User: The target is UPF0235 protein A2341_25755, from bacteria: MPAWLHPQGDVLLADVLVSTRASRTRIMGVHDGRLKVQVAAPPVDGQANKALIRFLAETLDVPRAQLEIVGGHANRRKTVRLISVTIQKVLLRLSPHRP

The starting nanobody, numbered sequentially along the chain, is: QVQLVESGGGLVQAGGSLRLSCAASGNIDDINIVGWYRQTPGSQRELVATILDFRKPSAGNTNYVDSVKGRFTISGDNAKNTVYLQMSSLKPEDTAVYYCNLLQFEEEDLFRYDYWGQGTQVTVSS

Predicted starting complex, target first:
């Protein structure tokens, strides 16, 4: 089990660290037990939150409705709830092949 | 490095059973997904079944393609570092080369490493 991914009943909770200074949105790896994601959005939480959810939904190939920020709305340390997403899918979609 | 050796393939009549084995050697202590894939001539390899962390089994760690649900079971044996595919109620359309795949996930930088066996032929006669 990745350090940043926690089962809670029927759902997964992902611990995320958001950075807003990016020219493009991408995953940066794991920092301090959190999935670090840089977002191409202004440093205002509403826009960064929207960019994060859009990016994660696209990367996981699921509807945005299956993702919800449940903690840290105004904080760079956020918790995202993943509904109907398996651990295997998360690992496969978020871990690219090493060349 | 990880090496995978498949065994257990062969010729079987429709309705019969086979158990495929995928023996892993090398360092597999990291999070992993082991999968069985199959391929017929002229087609891409298709996923059959997966098991997450076969050395630490838990509920919900297996997945199956719909065409094999209820007929195939994927499992692990920690003592032998081996993953099995138990195939029952075999049909001629299950005829393929079956490949074992191990995906190993690095925790810190989120890269994965891909290892394949050489494959084992399963032939189901009518």
């Amino acid at each position: 089990m990745p350090a940043w991914l926690h089962p809670q009943g029927d759902v997964l909770l992902a611990d995320v660290l958001v950075s807003t200074r990016a020219s493009r949105t991408r995953i940066m790896g794991v920092h301090d037990g959190r999935l670090k994601v840089q977002v191409a959005a202004p440093p205002v939480d509403g826009q960064a939150n929207k960019a994060l959810i859009r990016f994660l939904a696209e990367t996981l190939d699921v509807p945005r409705a299956q993702l919800e920020i449940v903690g840290g709305h105004a904080n760079r340390r956020k918790t995202v709830r993943l509904i109907s997403v398996t651990i295997q899918k998360v690992l496969l979609r978020l871990s690219p092949h090493r060349p | 490095q990880v090496q995978l050796v498949e065994s257990g393939g062969g010729l079987v009549q429709a309705g019969g059973s086979l158990r495929l084995s995928c023996a892993a050697s090398g360092n597999i202590d990291d999070i992993n997904i082991v999968g069985w894939y199959r391929q017929t001539p002229g087609s891409q390899r298709e996923l059959v079944a997966t098991i997450l962390d076969f050395r630490k089994p838990s509920a919900g760690n297996t997945n199956y393609v719909d065409s094999v649900k209820g007929r195939f079971t994927i499992s692990g044996d920690n003592a032998k570092n081996t993953v099995y595919l138990q195939m029952s109620s075999l049909k001629p359309e299950d005829t393929a080369v079956y490949y074992c795949n191990l995906l190993q996930f690095e925790e810190e930088d989120l890269f994965r490493y891909d290892y394949w066996g050489q494959g084992t032929q399963v032939t189901v006669s009518s």

Reply: All structures and binding changes here are computed predictions, with no measurement to confirm them.

User: The first step swaps Q to D at position 104 in the binder's CDR3, where Q makes no lasting target contact. Is binding expected to rise, fall or hold?

Reply: It is likely to rise, and this becomes the reference. D104 makes no lasting contact either, though binder F111 now rests against target P99. Any benefit is probably indirect.

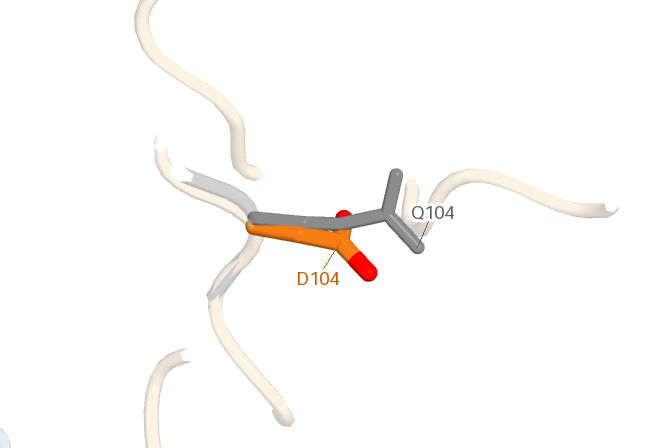
Q to D at position 104, with no target residue near enough to draw; close-ups show old side chains in gray, new ones in orange and target residues in blue. Only one of the repeated predictions is pictured each time, with dashes for its possible hydrogen bonds; the discussion ignores those that don't recur across predictions.

User: Binder E106 forms a salt bridge with target R98. What does E to W at position 106 do?

Reply: It weakens predicted binding, so E stays. No reliable bound arrangement emerges. Losing the charge pair or adding a bulky ring could be responsible.

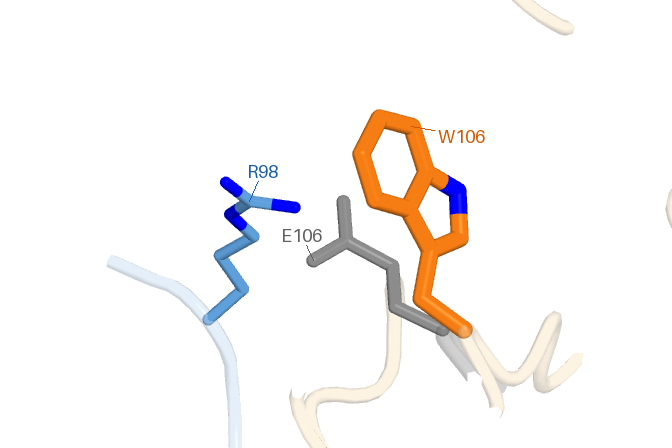
E to W at position 106, with target R98.

User: Binder R112 lies against target L92, S95 and H97, hydrogen-bonds to all three, and pairs backbones with P96 and R98. Suppose we swap R to M at position 112?

Reply: Binding would probably weaken, so the reference stands. The pose is uncertain. Methionine cannot replace arginine's side-chain hydrogen bonds, which may matter in this version of the loop.

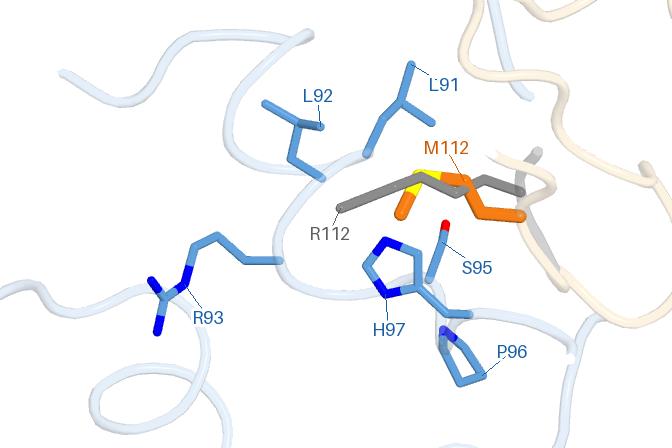
R to M at position 112, with target L92, S95, P96 and H97.

User: Now combine R to M at position 112, F to G at position 111 and D to S at position 114. Binder F111 touches target P96, R98 and P99, and D114 touches H97. What is expected?

Reply: A likely gain, and all three swaps enter the reference. M112 keeps the backbone pairing and lies against target H97, G111 only grazes the target, and S114 loses steady contact. Binder N61 gains a backbone hydrogen bond with target Q88. Since M112 alone fares worse, context matters: glycine may let the loop settle differently, though its role is not isolated.

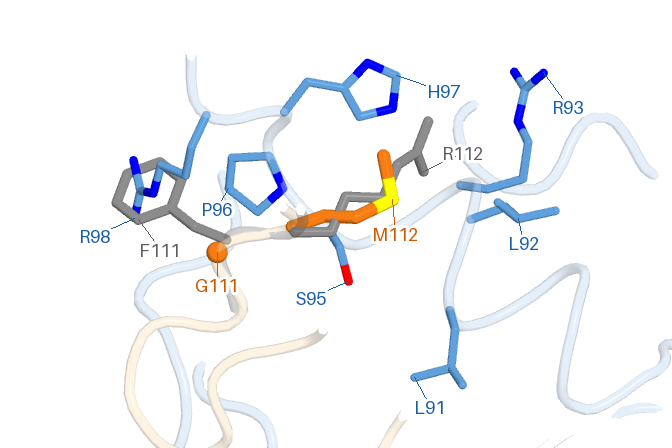
R to M at position 112 and F to G at position 111, with target S95, P96, H97 and R98.

User: Binder D109 makes a salt bridge with target R98. What does D to M at position 109 do?

Reply: It sharply weakens predicted binding, and D stays. The binder has no dependable pose. A short, acidic side chain may support both the approach to R98 and the loop's shape.

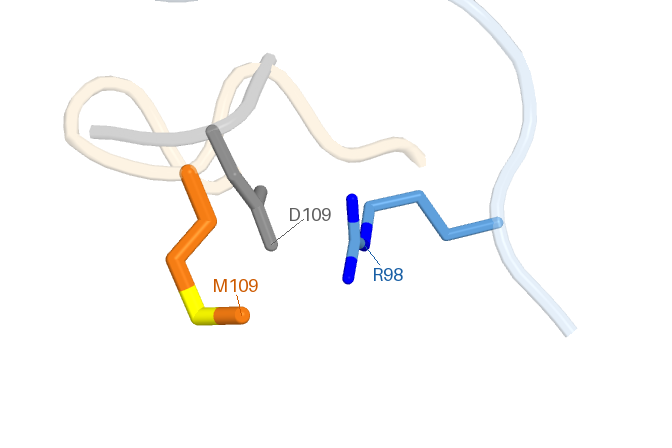
D to M at position 109, with target R98.

User: In CDR1, binder I31 nestles against target M1, P2 and L91. Suppose we swap I to V at position 31?

Reply: Binding would probably fall steeply, so I31 remains. The complex cannot be modelled with confidence. Valine is just one carbon smaller, suggesting that this hydrophobic patch needs a close fit.

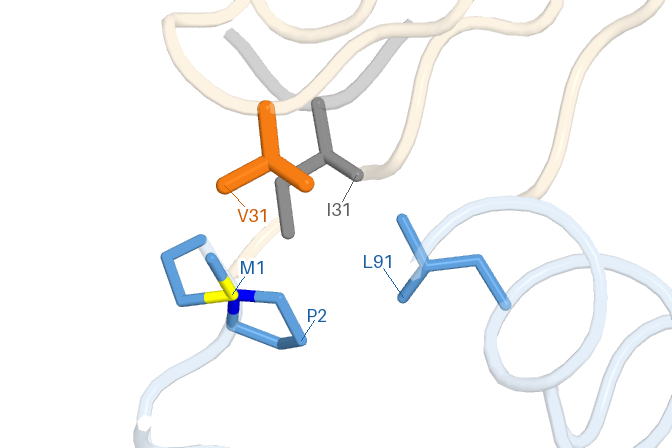
I to V at position 31, with target M1, P2 and L91.

User: Take D to F at position 29 and D to L at position 53. Binder D29 has no stable contact, while D53, in CDR2, hydrogen-bonds to the backbone of target M1. Gain, loss or neither?

Reply: Likely a gain, and both join the reference. Neither new residue steadily touches the target, but binder F54 now meets target M1, and M112 meets S95. Binder D109 trades its salt bridge for a backbone hydrogen bond with target R98, while binder I33 leaves target L91 and N61 loses its bond to Q88. Removing two charges may help neighboring residues pack, but neither swap can be credited alone.

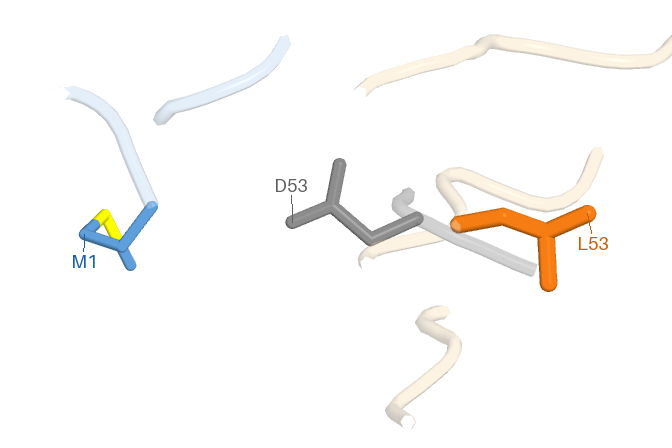
D to L at position 53, with target M1.

User: Binder F54 rests on target M1 and I87, E108 pairs backbones with V30, and D109 bonds to R98. What do F to V at position 54, E to V at position 108 and D to W at position 109 do together?

Reply: They greatly weaken predicted binding, and none is kept. V108 preserves the backbone bond, which needs no particular side chain. V54 only brushes target M1, and W109 hardly reaches R98, so lost packing and a lost hydrogen bond may both contribute.

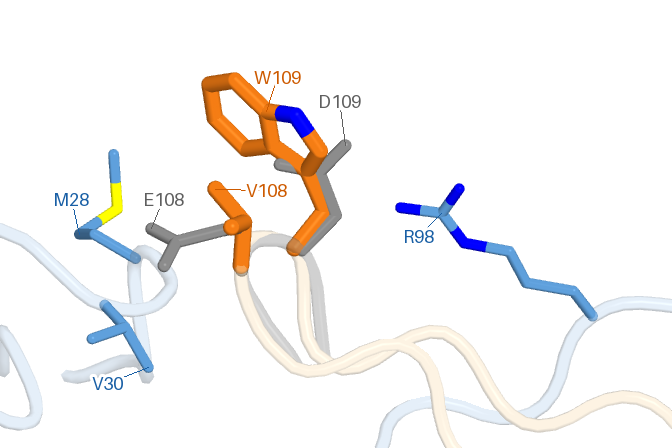
E to V at position 108 and D to W at position 109, with target M28, V30 and R98.

User: Suppose I to V at position 31 comes with L to F at position 103? Binder I31 still contacts target M1, P2 and L91, while L103 skims L92.

Reply: Binding would probably weaken, so the reference holds. F103 does pack against target L92, but V31 only grazes M1 and L91. The added contact apparently cannot make up for the looser CDR1 fit.

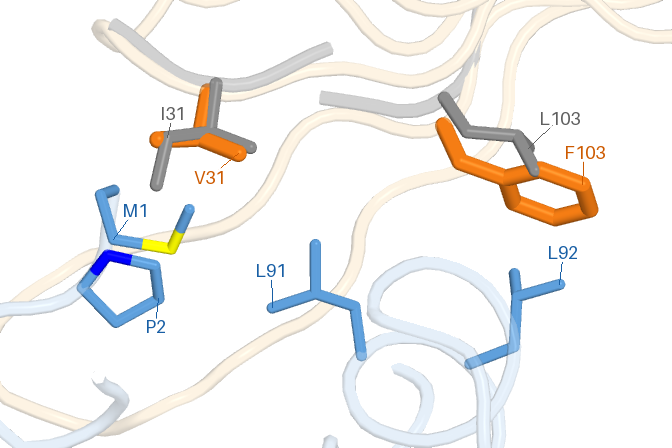
I to V at position 31 and L to F at position 103, with target M1, P2, L91 and L92.

User: Pair L to F at position 103, again beside target L92, with P to S at position 57, where the CDR2 proline has no steady contact. What is the expectation?

Reply: A large loss is likely, and both are dropped. No trustworthy pose appears. Proline may brace CDR2, but F103 could also be at fault.

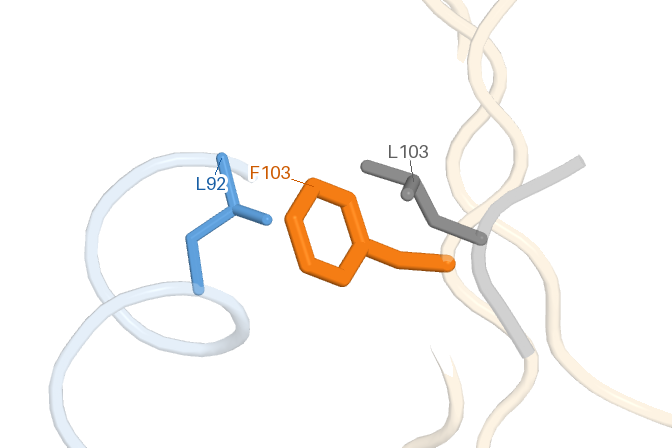
L to F at position 103, with target L92.

User: Binder E107 grazes target V30, D109 bonds to R98, and M112 lies along S95 to R98. What do E to W at position 107, D to E at position 109 and M to T at position 112 do?

Reply: They weaken predicted binding severely, leaving the reference unchanged. Placement is uncertain, so contacts cannot explain it. A large ring, a longer acid and a branched threonine could each disturb CDR3.

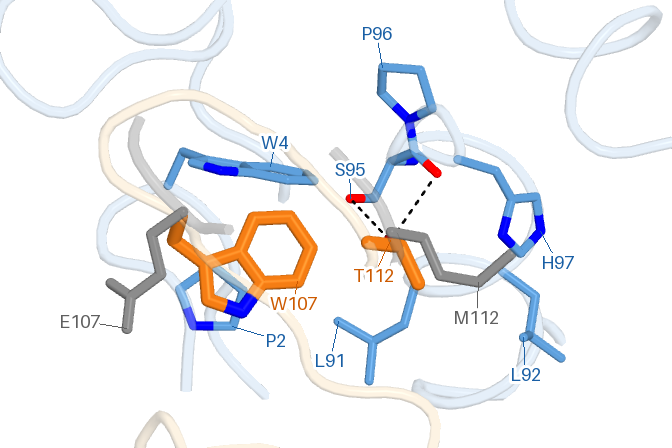
M to T at position 112 and E to W at position 107, with target P2, W4, S95, P96 and H97.

User: Binder Y113 lies against target R98. Suppose we swap Y to D at position 113?

Reply: Binding would probably weaken, so Y stays. Binder D113 and E106 both touch target R98 and form salt bridges with it, and binder T50 bonds to target Q88, but D109 loses its backbone bond. Tyrosine's broad ring may suit arginine's flat end better than another charge does.

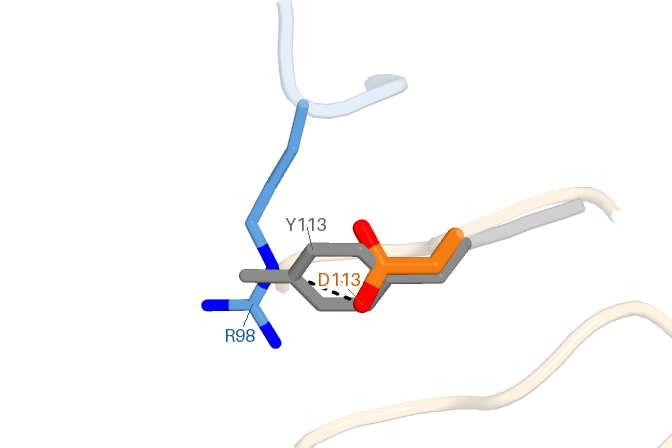
Y to D at position 113, with target R98.

User: Consider I to N at position 31 with F to Y at position 54. Both binder residues touch target M1, with I31 also on P2 and L91, and F54 on I87. Is binding expected to hold?

Reply: It is likely to drop sharply, and neither is adopted. There is no credible pose. Both swaps bring polar groups to a greasy surface, a plausible cost.

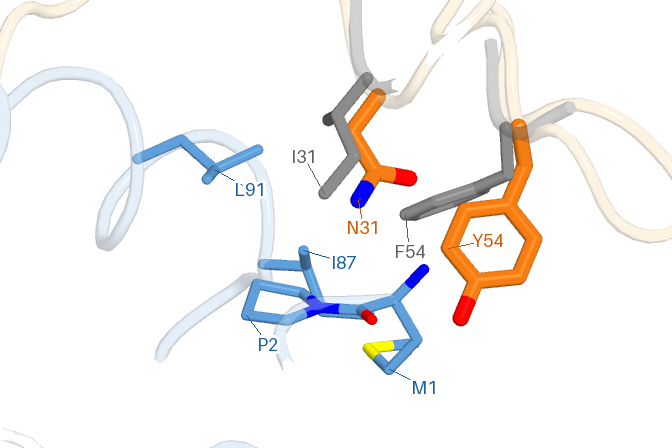
F to Y at position 54 and I to N at position 31, overlaid on the earlier pose, with target M1, P2, I87 and L91.

User: What do I to M at position 31, G to Y at position 111 and M to Q at position 112 do? Binder I31 sits on the target's M1 patch, G111 skims S95, P96 and R98, and M112 runs along that same stretch.

Reply: They weaken predicted binding greatly, so the reference stays. With no reliable pose, the cause is unclear. Methionine changes the shape at 31, tyrosine may crowd the loop, and glutamine adds polarity.

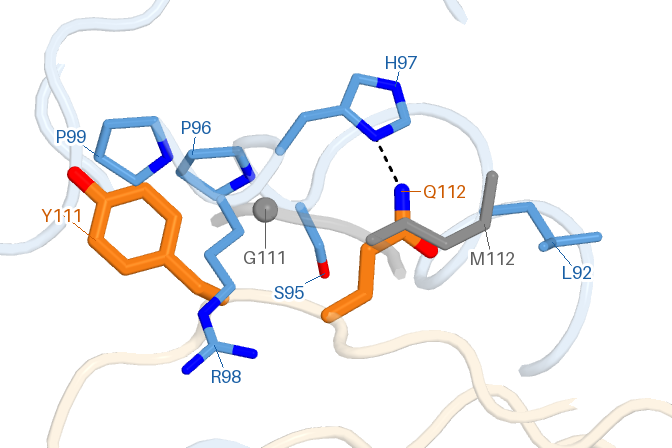
M to Q at position 112 and G to Y at position 111, with target S95, P96, H97 and R98.

User: Suppose we swap L to I at position 103 and F to L at position 105? Binder L103 lightly touches target L92, and F105 presses on L91 and S95.

Reply: Binding would probably fall a long way, and neither is kept. The pose is again unresolved. Losing the ring against the target's helix is a reasonable suspect, though altered branching at 103 may contribute.

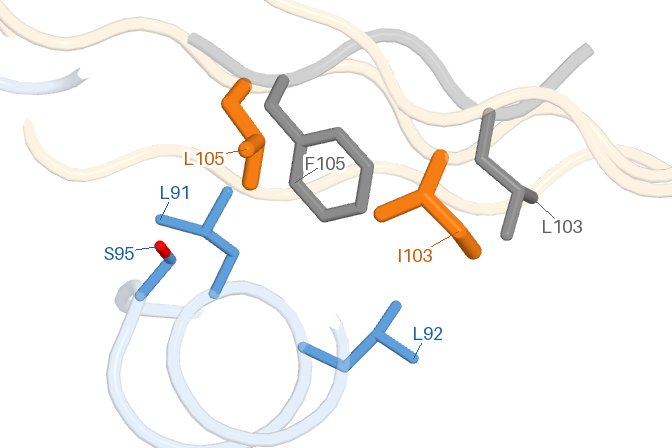
F to L at position 105 and L to I at position 103, with target L91, L92 and S95.

User: Take Y to K at position 113, where the binder's ring rests on target R98. Is a gain or loss expected?

Reply: A large loss is likely, so Y remains. K113 scarcely contacts R98. Binder T50 bonds to target Q88 and D109 regains its salt bridge, but D109's backbone bond and M112's contact with target S95 disappear. Lysine lacks the ring and probably repels arginine too.

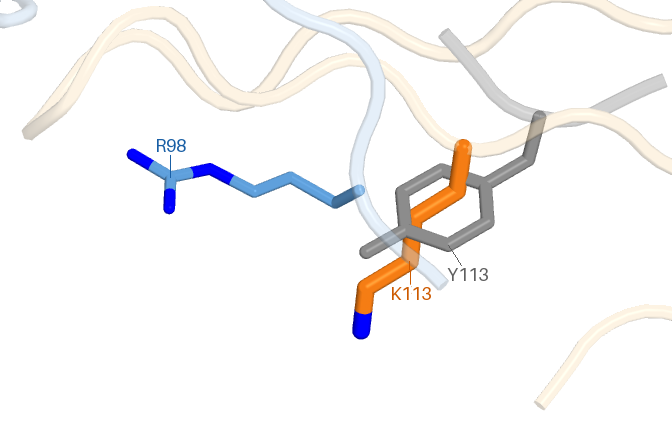
Y to K at position 113, with target R98.

User: Which design is best overall, and what does this target want?

Reply: The best is the reference from step seven: QVQLVESGGGLVQAGGSLRLSCAASGNIFDINIVGWYRQTPGSQRELVATILLFRKPSAGNTNYVDSVKGRFTISGDNAKNTVYLQMSSLKPEDTAVYYCNLLDFEEEDLGMYSYWGQGTQVTVSS

It carries F29, L53, D104, G111, M112 and S114. Its predicted binding is far better than the start's, with moderate confidence in the interface.

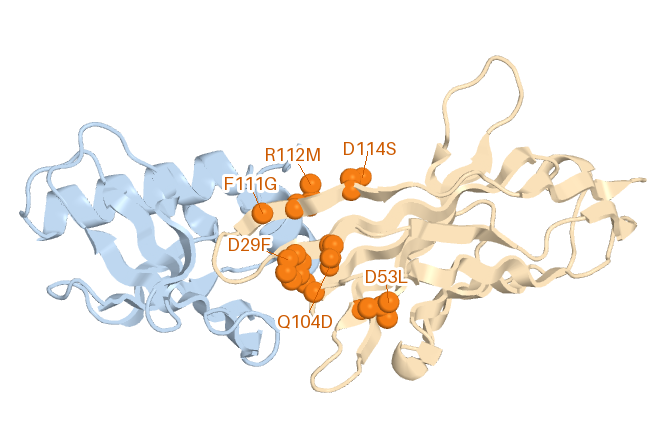
The final complex, with the target pale blue, the binder pale orange and side chains that differ from the start as orange spheres.

The predictions favor hydrophobic side chains over the target's N-terminus and helix: binder I31 on M1, P2 and L91, I33 and L52 around Q88, F54 on M1 and I87, and F105 on L91 and S95. They also favor a CDR3 held by backbone bonds, from binder E108 to target V30 and from M112 to P96 and R98, with binder L110 covering target G29 and V30. Near target R98, they prefer aspartate at 109 and tyrosine at 113, with M112 accompanied by G111 and S114.

They argue against shrinking I31, replacing E106 or D109 with large uncharged residues, and putting either charge at 113. More tentatively, since those swaps come in groups, they disfavor polar groups at 31 and 54 and smaller side chains at 54 and 105.